# Substitutions in a minibinder against a bacterial 5'-nucleotidase

Target, a bacterial 5'-nucleotidase: MKAYELLIFDWDGTLMDSIGKIVRCMENTARVMALPIPSEQAVRDIIGLSMTEALQCLYPAGSVGEYQALREEYKQQFLQLDTTPSPLFSETPALLSQLRSEKYLLAVATGKARAGLERVLRETGLGEFFHASRSADEARSKPHPDMLQQLLAELKIAPERALMVGDSVHDLNMAACAGMDAIGVSYGAHSRERLHEAAPKAIIDTPLGLLHHL

Starting 64-residue minibinder: DDAFARRFFDGEETRKLYLRYSPEDKAAIESTYKRIQESSDLKERSALYKEMKAVFRRAEAAVQ

The two are predicted to dock like this:
């Protein structure tokens, strides 16, 4: 019997090499809005949170209207103005194909809004791999376990039979709060050292490395 | 009816807050944002956001 029945993935920095674009878009947003330009590390620290939570972390003294404006400018930077590529990690399609062939249930738990998740699923053609998903506008922000609890309930899987795969401590802490095991990936938002602090089951250095822990 | 409010303000509570702004402040926010959307010039967009930020801070203080 397999140790896990359900594998739940973050998207940015876990399946898609998008951290560089996120950092650049946030820098350009801050520049346009005459706000202090966040360091790359500051941006990496908030990747995985909902947009509203991330902006509050970066700019804690803002007004409600300012956060809404920041969100709208970031969307324009990301969707229309910035040209940084965000390809899938090269091993992502092979990993998902292998997991599908081995009959795992697959899901996404992401800090993206639903519209953003639907866009990347359409653009990459990966939508058919996933049995369920939760986006930031459908649950409480990581590290709250809500996203995972909703997925577990929908798919009828006990937390002990599910595994979270993510690139940030927000993912790993969310899994711990849900009573799930988690694996960190070293090639996304947070460093291996940072991920180790959240005590994951393992940290992998390539997407296909996941297969050694199933 | 209020397409700008639905697009720009996320959620019912932020929209209710916006509806309490003075007509002058609402008009200033909407017109400034429209000019931002029409501009590709970094300096112009930055100046317009500075104007809109001042209106938001004034409007929110007046209703809270």
């Amino acid at each position: 019997m397999k140790a896990y029945e359900l594998l739940i993935f973050d998207w940015d920095g876990t399946l898609m090499d998008s951290i560089g674009k996120i950092v650049r878009c946030m820098e350009n947003t801050a520049r346009v809005m005459a706000l202090p330009i966040p360091s790359e590390q500051a941006v990496r620290d908030i990747i995985g949170l909902s947009m509203t939570e991330a902006l509050q972390c970066l700019y804690p003294a803002g007004s409600v209207g300012e956060y809404q404006a920041l969100r709208e400018e970031y969307k324009q930077q990301f969707l229309q103005l910035d040209t940084t590529p965000s390809p899938l990690f090269s091993e992502t399609p092979a990993l998902l194909s292998q997991l599908r062939s081995e009959k795992y249930l697959l899901a996404v738990a992401t800090g993206k809004a639903r519209a953003g998740l639907e866009r990347v699923l359409r653009e990459t053609g990966l939508g058919e791999f996933f049995h369920a998903s939760r986006s930031a506008d459908e649950a409480r922000s990581k590290p709250h376990p809500d996203m995972l609890q909703q997925l577990l309930a929908e798919l009828k899987i006990a937390p002990e039979r599910a595994l979270m795969v993510g690139d940030s401590v927000h993912d790993l802490n969310m899994a711990a709060c849900a009573g799930m095991d988690a694996i960190g990936v070293s090639y996304g938002a947070h460093s291996r050292e940072r991920l180790h602090e959240a005590a994951p089951k393992a940290i992998i250095d390539t997407p296909l490395g996941l297969l050694h822990h199933l | 009816d209020d397409a700008f409010a639905r697009r720009f303000f996320d959620g019912e509570e932020t929209r209710k807050l916006y509806l309490r702004y003075s007509p002058e402040d609402k008009a200033a926010i909407e017109s400034t944002y429209k000019r931002i959307q029409e501009s590709s010039d970094l300096k112009e967009r930055s100046a317009l956001y500075k104007e809109m930020k001042a209106v938001f801070r004034r409007a929110e203080a007046a209703v809270q």

The site spans two helical stretches of the target. One presents R31, V32 and M33. The other runs from V64 to Q76, mixing small or nonpolar residues (V64, G65, A69) with acidic ones (E66, E72, E73), R71 and two glutamines. Binder helix 4 reaches both stretches, while helices 1 to 3 and a loop meet the second.

All structures and binding outcomes here are computational estimates, and none has been measured. Each design is compared with the reference, the best design so far. Below, residues belong to the binder unless assigned to the target.

## F56L

Once F56L is introduced, the binder is predicted to hold the target more loosely. F56, in helix 4, rests against target G65, and the leucine variant cannot be placed reliably. Glycine leaves the target backbone exposed, and a broad aromatic ring may cover it better than a shorter, branched side chain. F56 is retained.

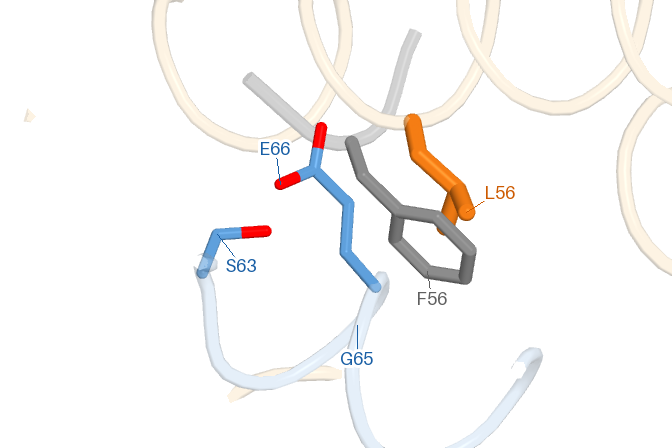
F56L beside target S63, G65 and E66, with the old side chain in gray, the new one in orange and target residues in blue. These views use one predicted model apiece and draw its polar contacts as dashes; the description keeps to bonds found in a majority of the models.

## R57F

With R57F, predicted binding stays about level. The salt bridge from R57 in helix 4 to target E66 disappears, and phenylalanine finds no lasting partner. That bridge therefore seems dispensable in this setting, but the reference is unchanged.

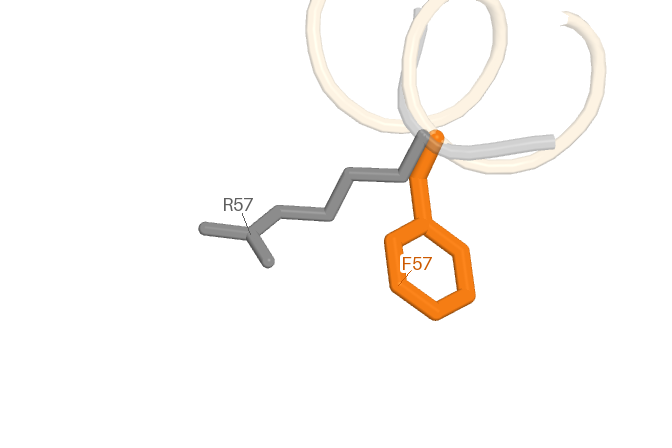
R57F, with the old binder superposed on the new pose and no target residue near enough to draw.

## S46Y

S46Y yields a looser binder in the model and is dropped. The helix 4 serine hydrogen-bonds to the backbone of target V32, whereas the variant has no well-defined binding mode. Tyrosine also offers a hydroxyl, but probably reaches too far for so close an approach.

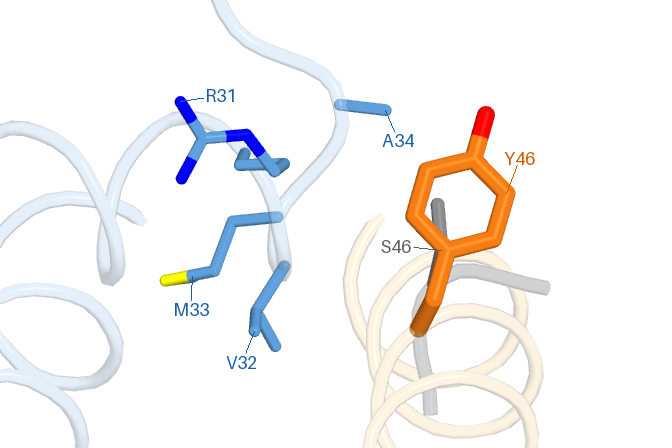
S46Y beside target R31, V32, M33 and A34.

## R7D/R57L

Once R7D/R57L is made, the binder is expected to bind more weakly. In the reference, R7 of helix 1 only grazes target R71 and E72, and R57 pairs with target E66. The variant's placement is uncertain. Aspartate may be repelled by the acidic site, although neither substitution is tested alone. Both are discarded.

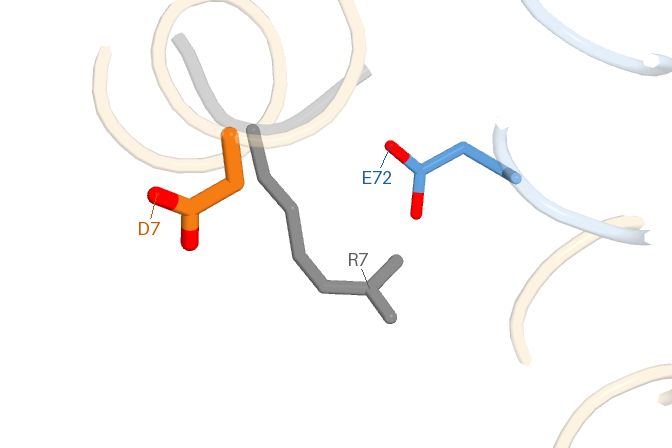
R7D near target E72.

## F9Q/E60Q

With F9Q/E60Q, computed binding goes down. Loop residue F9 lies against target Q68, while E60 in helix 4 hydrogen-bonds to the backbone of target V64 and G65. No dependable complex emerges for the variant. Lost aromatic packing, a weaker neutral hydrogen-bond acceptor, or both could be responsible, and the reference stands.

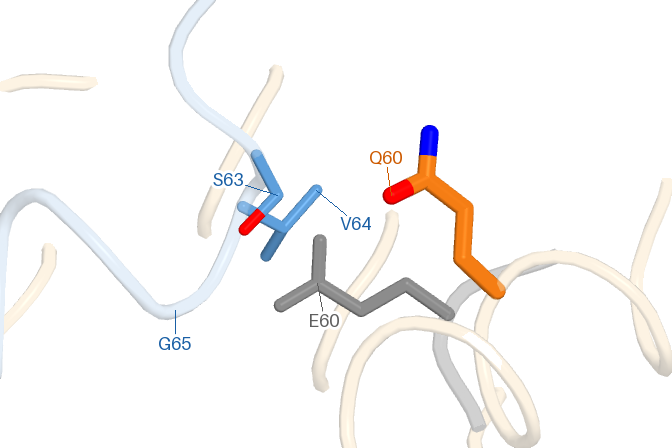
E60Q beside target S63, V64 and G65.

## L42R/R45H

L42R/R45H, applied to helix 4, yields a binder predicted to be looser. L42 ordinarily contacts target R31 and V32, and R45 forms a salt bridge with target E73 and a hydrogen bond with target Q76. The new contacts are unresolved, but R42 would bring positive charge near target R31, and the shorter, mostly neutral histidine is unlikely to preserve the bridge. Neither is kept.

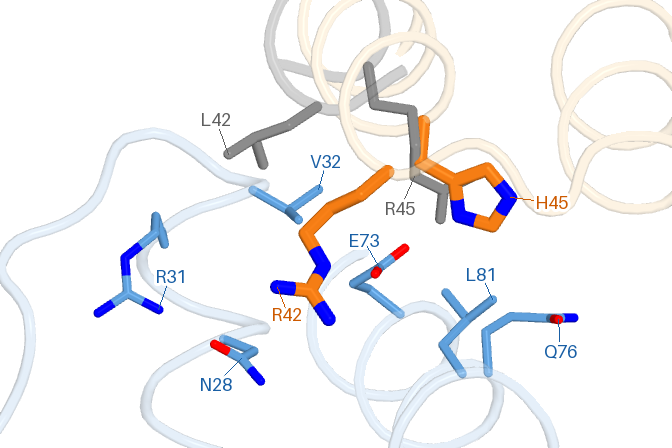
L42R/R45H with nearby target residues, including R31, V32, E73 and Q76.

## Y33W

Once Y33W is introduced, the binder is predicted to bind far more tightly. Both rings at this helix 3 position sit against target E72. Elsewhere, Q37 gains a hydrogen bond to target Q76, and R57 gains one to the backbone of target A61. The larger indole may fill the space more fully and settle the binder so that these bonds can form. This design becomes the reference.

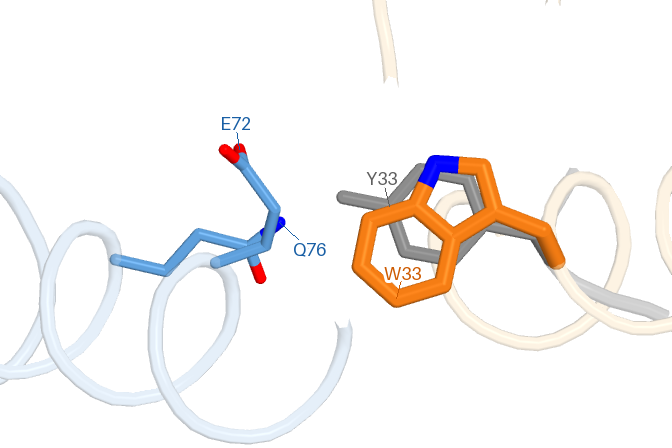
Y33W beside target E72 and Q76.

## Y49F

With Y49F, predicted binding falls sharply. Y49, in helix 4, nestles against target V32, M33 and E73 and hydrogen-bonds to that glutamate. Phenylalanine lacks only the hydroxyl, yet the variant no longer docks convincingly, which suggests that the hydrogen bond is central to positioning the helix. Y49 stays.

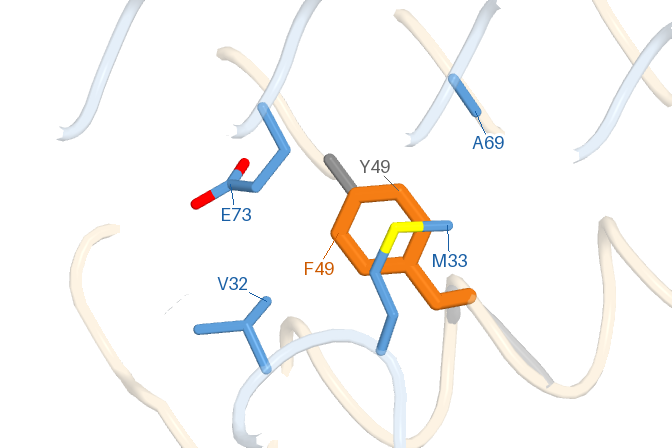
Y49F among target V32, M33, A69 and E73.

## R45A

R45A yields a much looser binder in the model and is rejected. Alanine can supply neither the salt bridge to target E73 nor the hydrogen bond to target Q76, and the complex becomes poorly defined. This single substitution indicates that the long, charged side chain at position 45 matters in its own right.

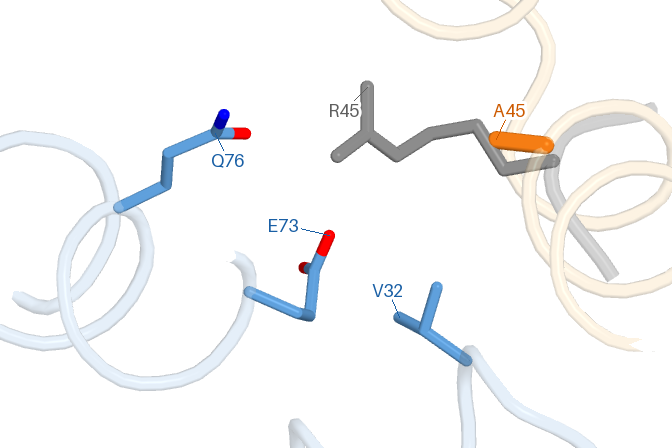
R45A superposed on the earlier design's pose, with target V32, E73 and Q76.

## Q37K/F56L

Once Q37K/F56L is made, the binder is expected to bind far more weakly. The pair alters both the helix 3 hydrogen bond to target Q76 and the ring over target G65, leaving no trustworthy pose. F56L is already unfavorable in the starting design, so the share due to Q37K is unknown. The reference is unchanged.

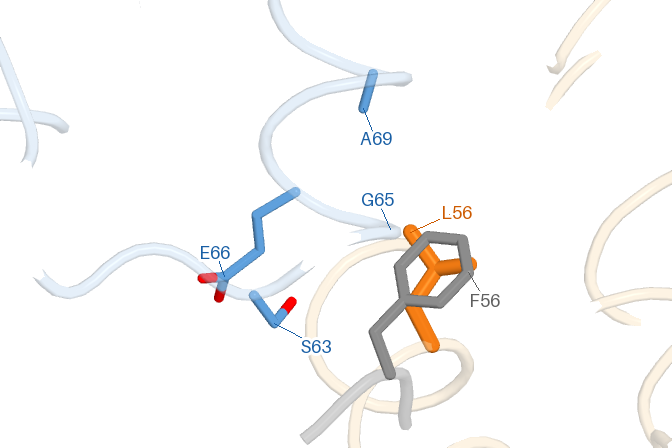
F56L near target S63, G65, E66 and A69.

## E60L

With E60L, computed binding drops steeply. E60 touches target S63 and V64 and hydrogen-bonds to the backbone of target V64 and G65, at the start of a helix. Such helix ends expose amide groups that suit a carboxylate. Leucine cannot satisfy them, which plausibly explains why the variant finds no clear placement. E60 is retained.

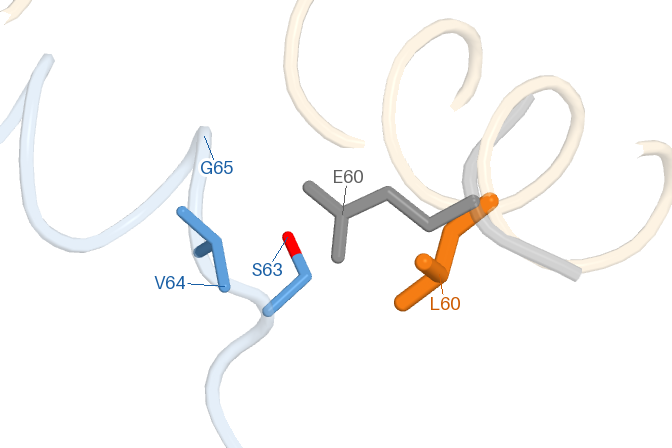
E60L superposed on the earlier design's pose, with target S63, V64 and G65.

## K50R/M52Q

K50R/M52Q, applied to helix 4, yields a binder predicted to be far looser. K50 brushes target A34, whereas R50 has no persistent contact. M52 and Q52 both only skim target A69. Loop residue D10 also loses its hydrogen bond to target Q68. These modest changes do not readily explain so large a loss, though methionine might support the binder's own fold. The pair is set aside.

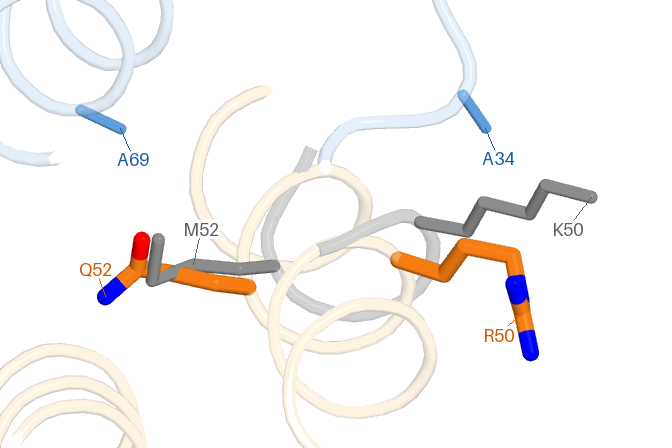
K50R/M52Q with target A34 and A69.

## R7F/L42V

Once R7F/L42V is introduced, the modelled binder holds the target more tightly. R7 has no stable partner in the reference, but F7 leans on target E72. The smaller V42 keeps the contact with target V32 and gives up that with target R31. The added aromatic packing may help, but the two effects cannot be separated. Both substitutions join Y33W in the reference.

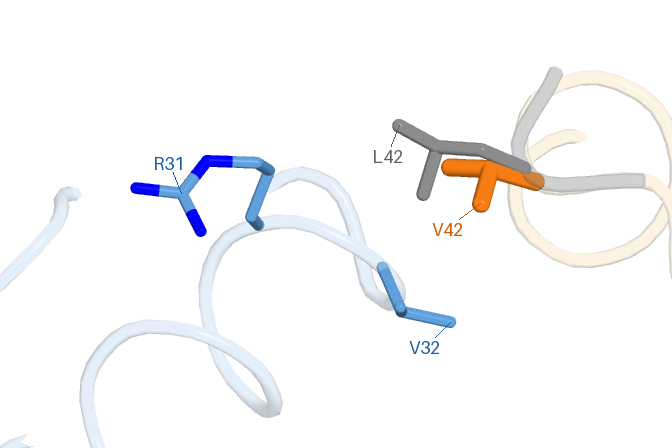
L42V beside target R31 and V32.

## K50R/K53R

With K50R/K53R, predicted binding goes up. In helix 4, K53 simply lies against target E66. R53 keeps that contact and adds a salt bridge there, packing with target L35, and hydrogen bonds to the backbone of target M33 and A34. R50 now reaches target A34, while V42 loses touch with target V32.

Arginine's broad guanidinium group appears to link the two target stretches at position 53, although neither substitution is isolated. K50R has now featured in both a loss and a gain, so its own value is uncertain. This design becomes the reference.

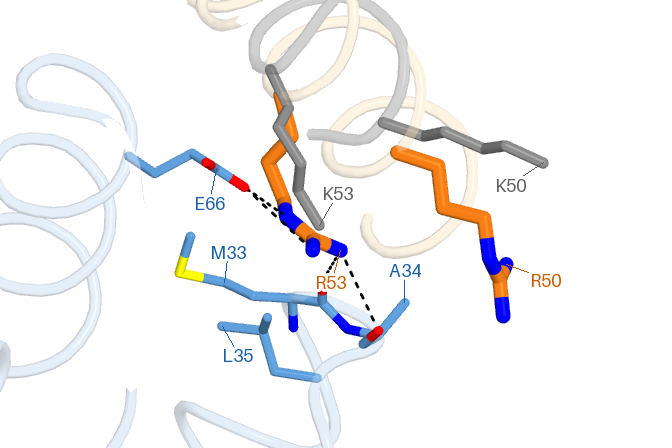
K50R/K53R with target M33, A34, L35 and E66.

## F8Y/F9Y

F8Y/F9Y yields a far looser binder in the model. F8, in helix 1, covers target Q68, A69 and E72. Y8 loses the last of these, hydrogen-bonds to the backbone of target G65 and A69, and bonds through its own backbone to target R71. Position 9 keeps target Q68 but exchanges target G65 for V64.

The contacts alone do not account for the loss. The new hydrogen bonds may fail to repay the cost of removing the hydroxyls from water. Both phenylalanines stay.

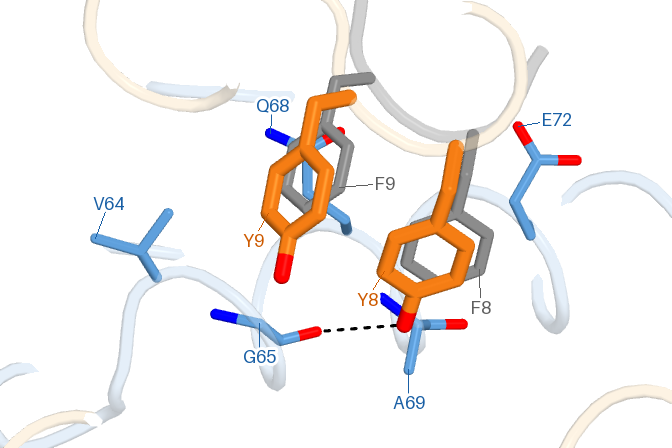
F8Y/F9Y along target V64, G65, Q68, A69 and E72.

## F7R/F8L

Once F7R/F8L is made, the binder is predicted to bind much as before. F7 by now only grazes target E72. L8 keeps target Q68 and E72 but loses target A69, and the backbones of R7 and L8 both hydrogen-bond to target R71. Elsewhere, D10 approaches the like charge of target E72, and F56 replaces R57 in packing against target E66. Gains and losses may cancel, and the reference stands.

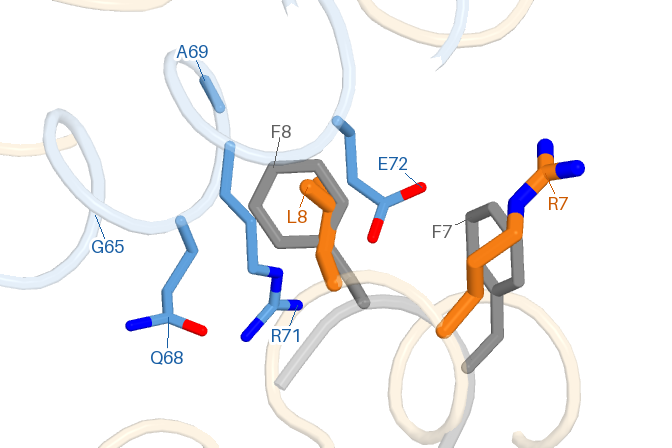
F7R/F8L with target G65, Q68, A69, R71 and E72.

## W33Y/R53K

With W33Y/R53K, computed binding falls markedly. Y33 hydrogen-bonds to target Q76 instead of resting on target E72. K53 still touches target E66 but lacks the salt bridge and the links to target M33, A34 and L35. A hydrogen bond gained between R57 and the backbone of target A61 evidently does not compensate. The result agrees with the earlier gains without apportioning the loss, and neither reversal is kept.

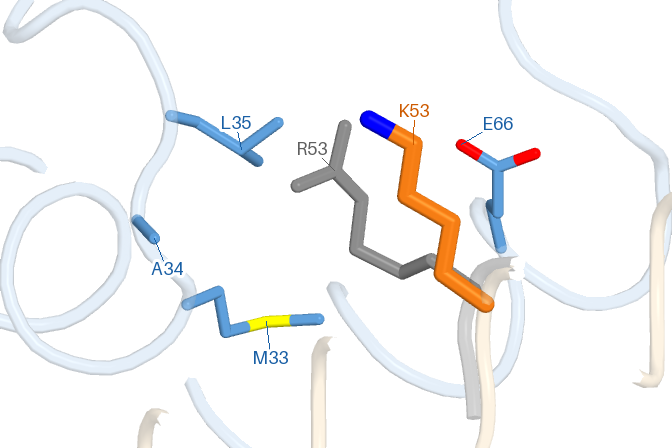
R53K beside target M33, A34, L35 and E66.

## Final design: R7F/Y33W/L42V/K50R/K53R

The best design overall has a confidently modelled interface and is predicted to bind far more tightly than the starting one.

Final sequence: DDAFARFFFDGEETRKLYLRYSPEDKAAIESTWKRIQESSDVKERSALYREMRAVFRRAEAAVQ

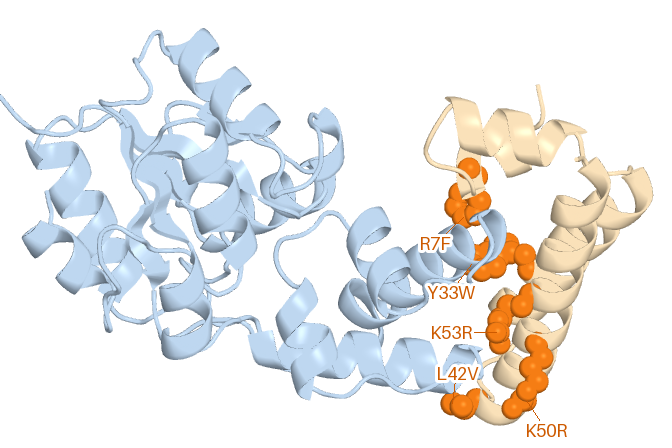
The final complex, with the target in pale blue, the binder in pale orange and side chains that differ from the start as orange spheres.

## What this target wants from a binder

The predictions favor a helix 4 with well-matched polar groups: R45 and the Y49 hydroxyl at target E73, a small S46 at the backbone of target V32, and the E60 carboxylate at the backbone of target V64 and G65. Arginine at 53, tested alongside R50, is favored for spanning target M33 to L35 and E66. The salt bridge from position 57 appears less important.

Around these, the models favor broad rings, with tryptophan at 33 against target E72 and phenylalanine at 56 over target G65. Nonpolar side chains at 8 and 9 seem to suit the surface around target Q68, and leucine is tolerated at 8 together with R7.

The predictions argue against truncating R45, removing the Y49 hydroxyl, placing a bulky ring at 46, or putting leucine at 56 or 60. Added polarity at 8, 9 or 52 and an acidic residue at 7 are also suspect, although that evidence comes only from paired substitutions.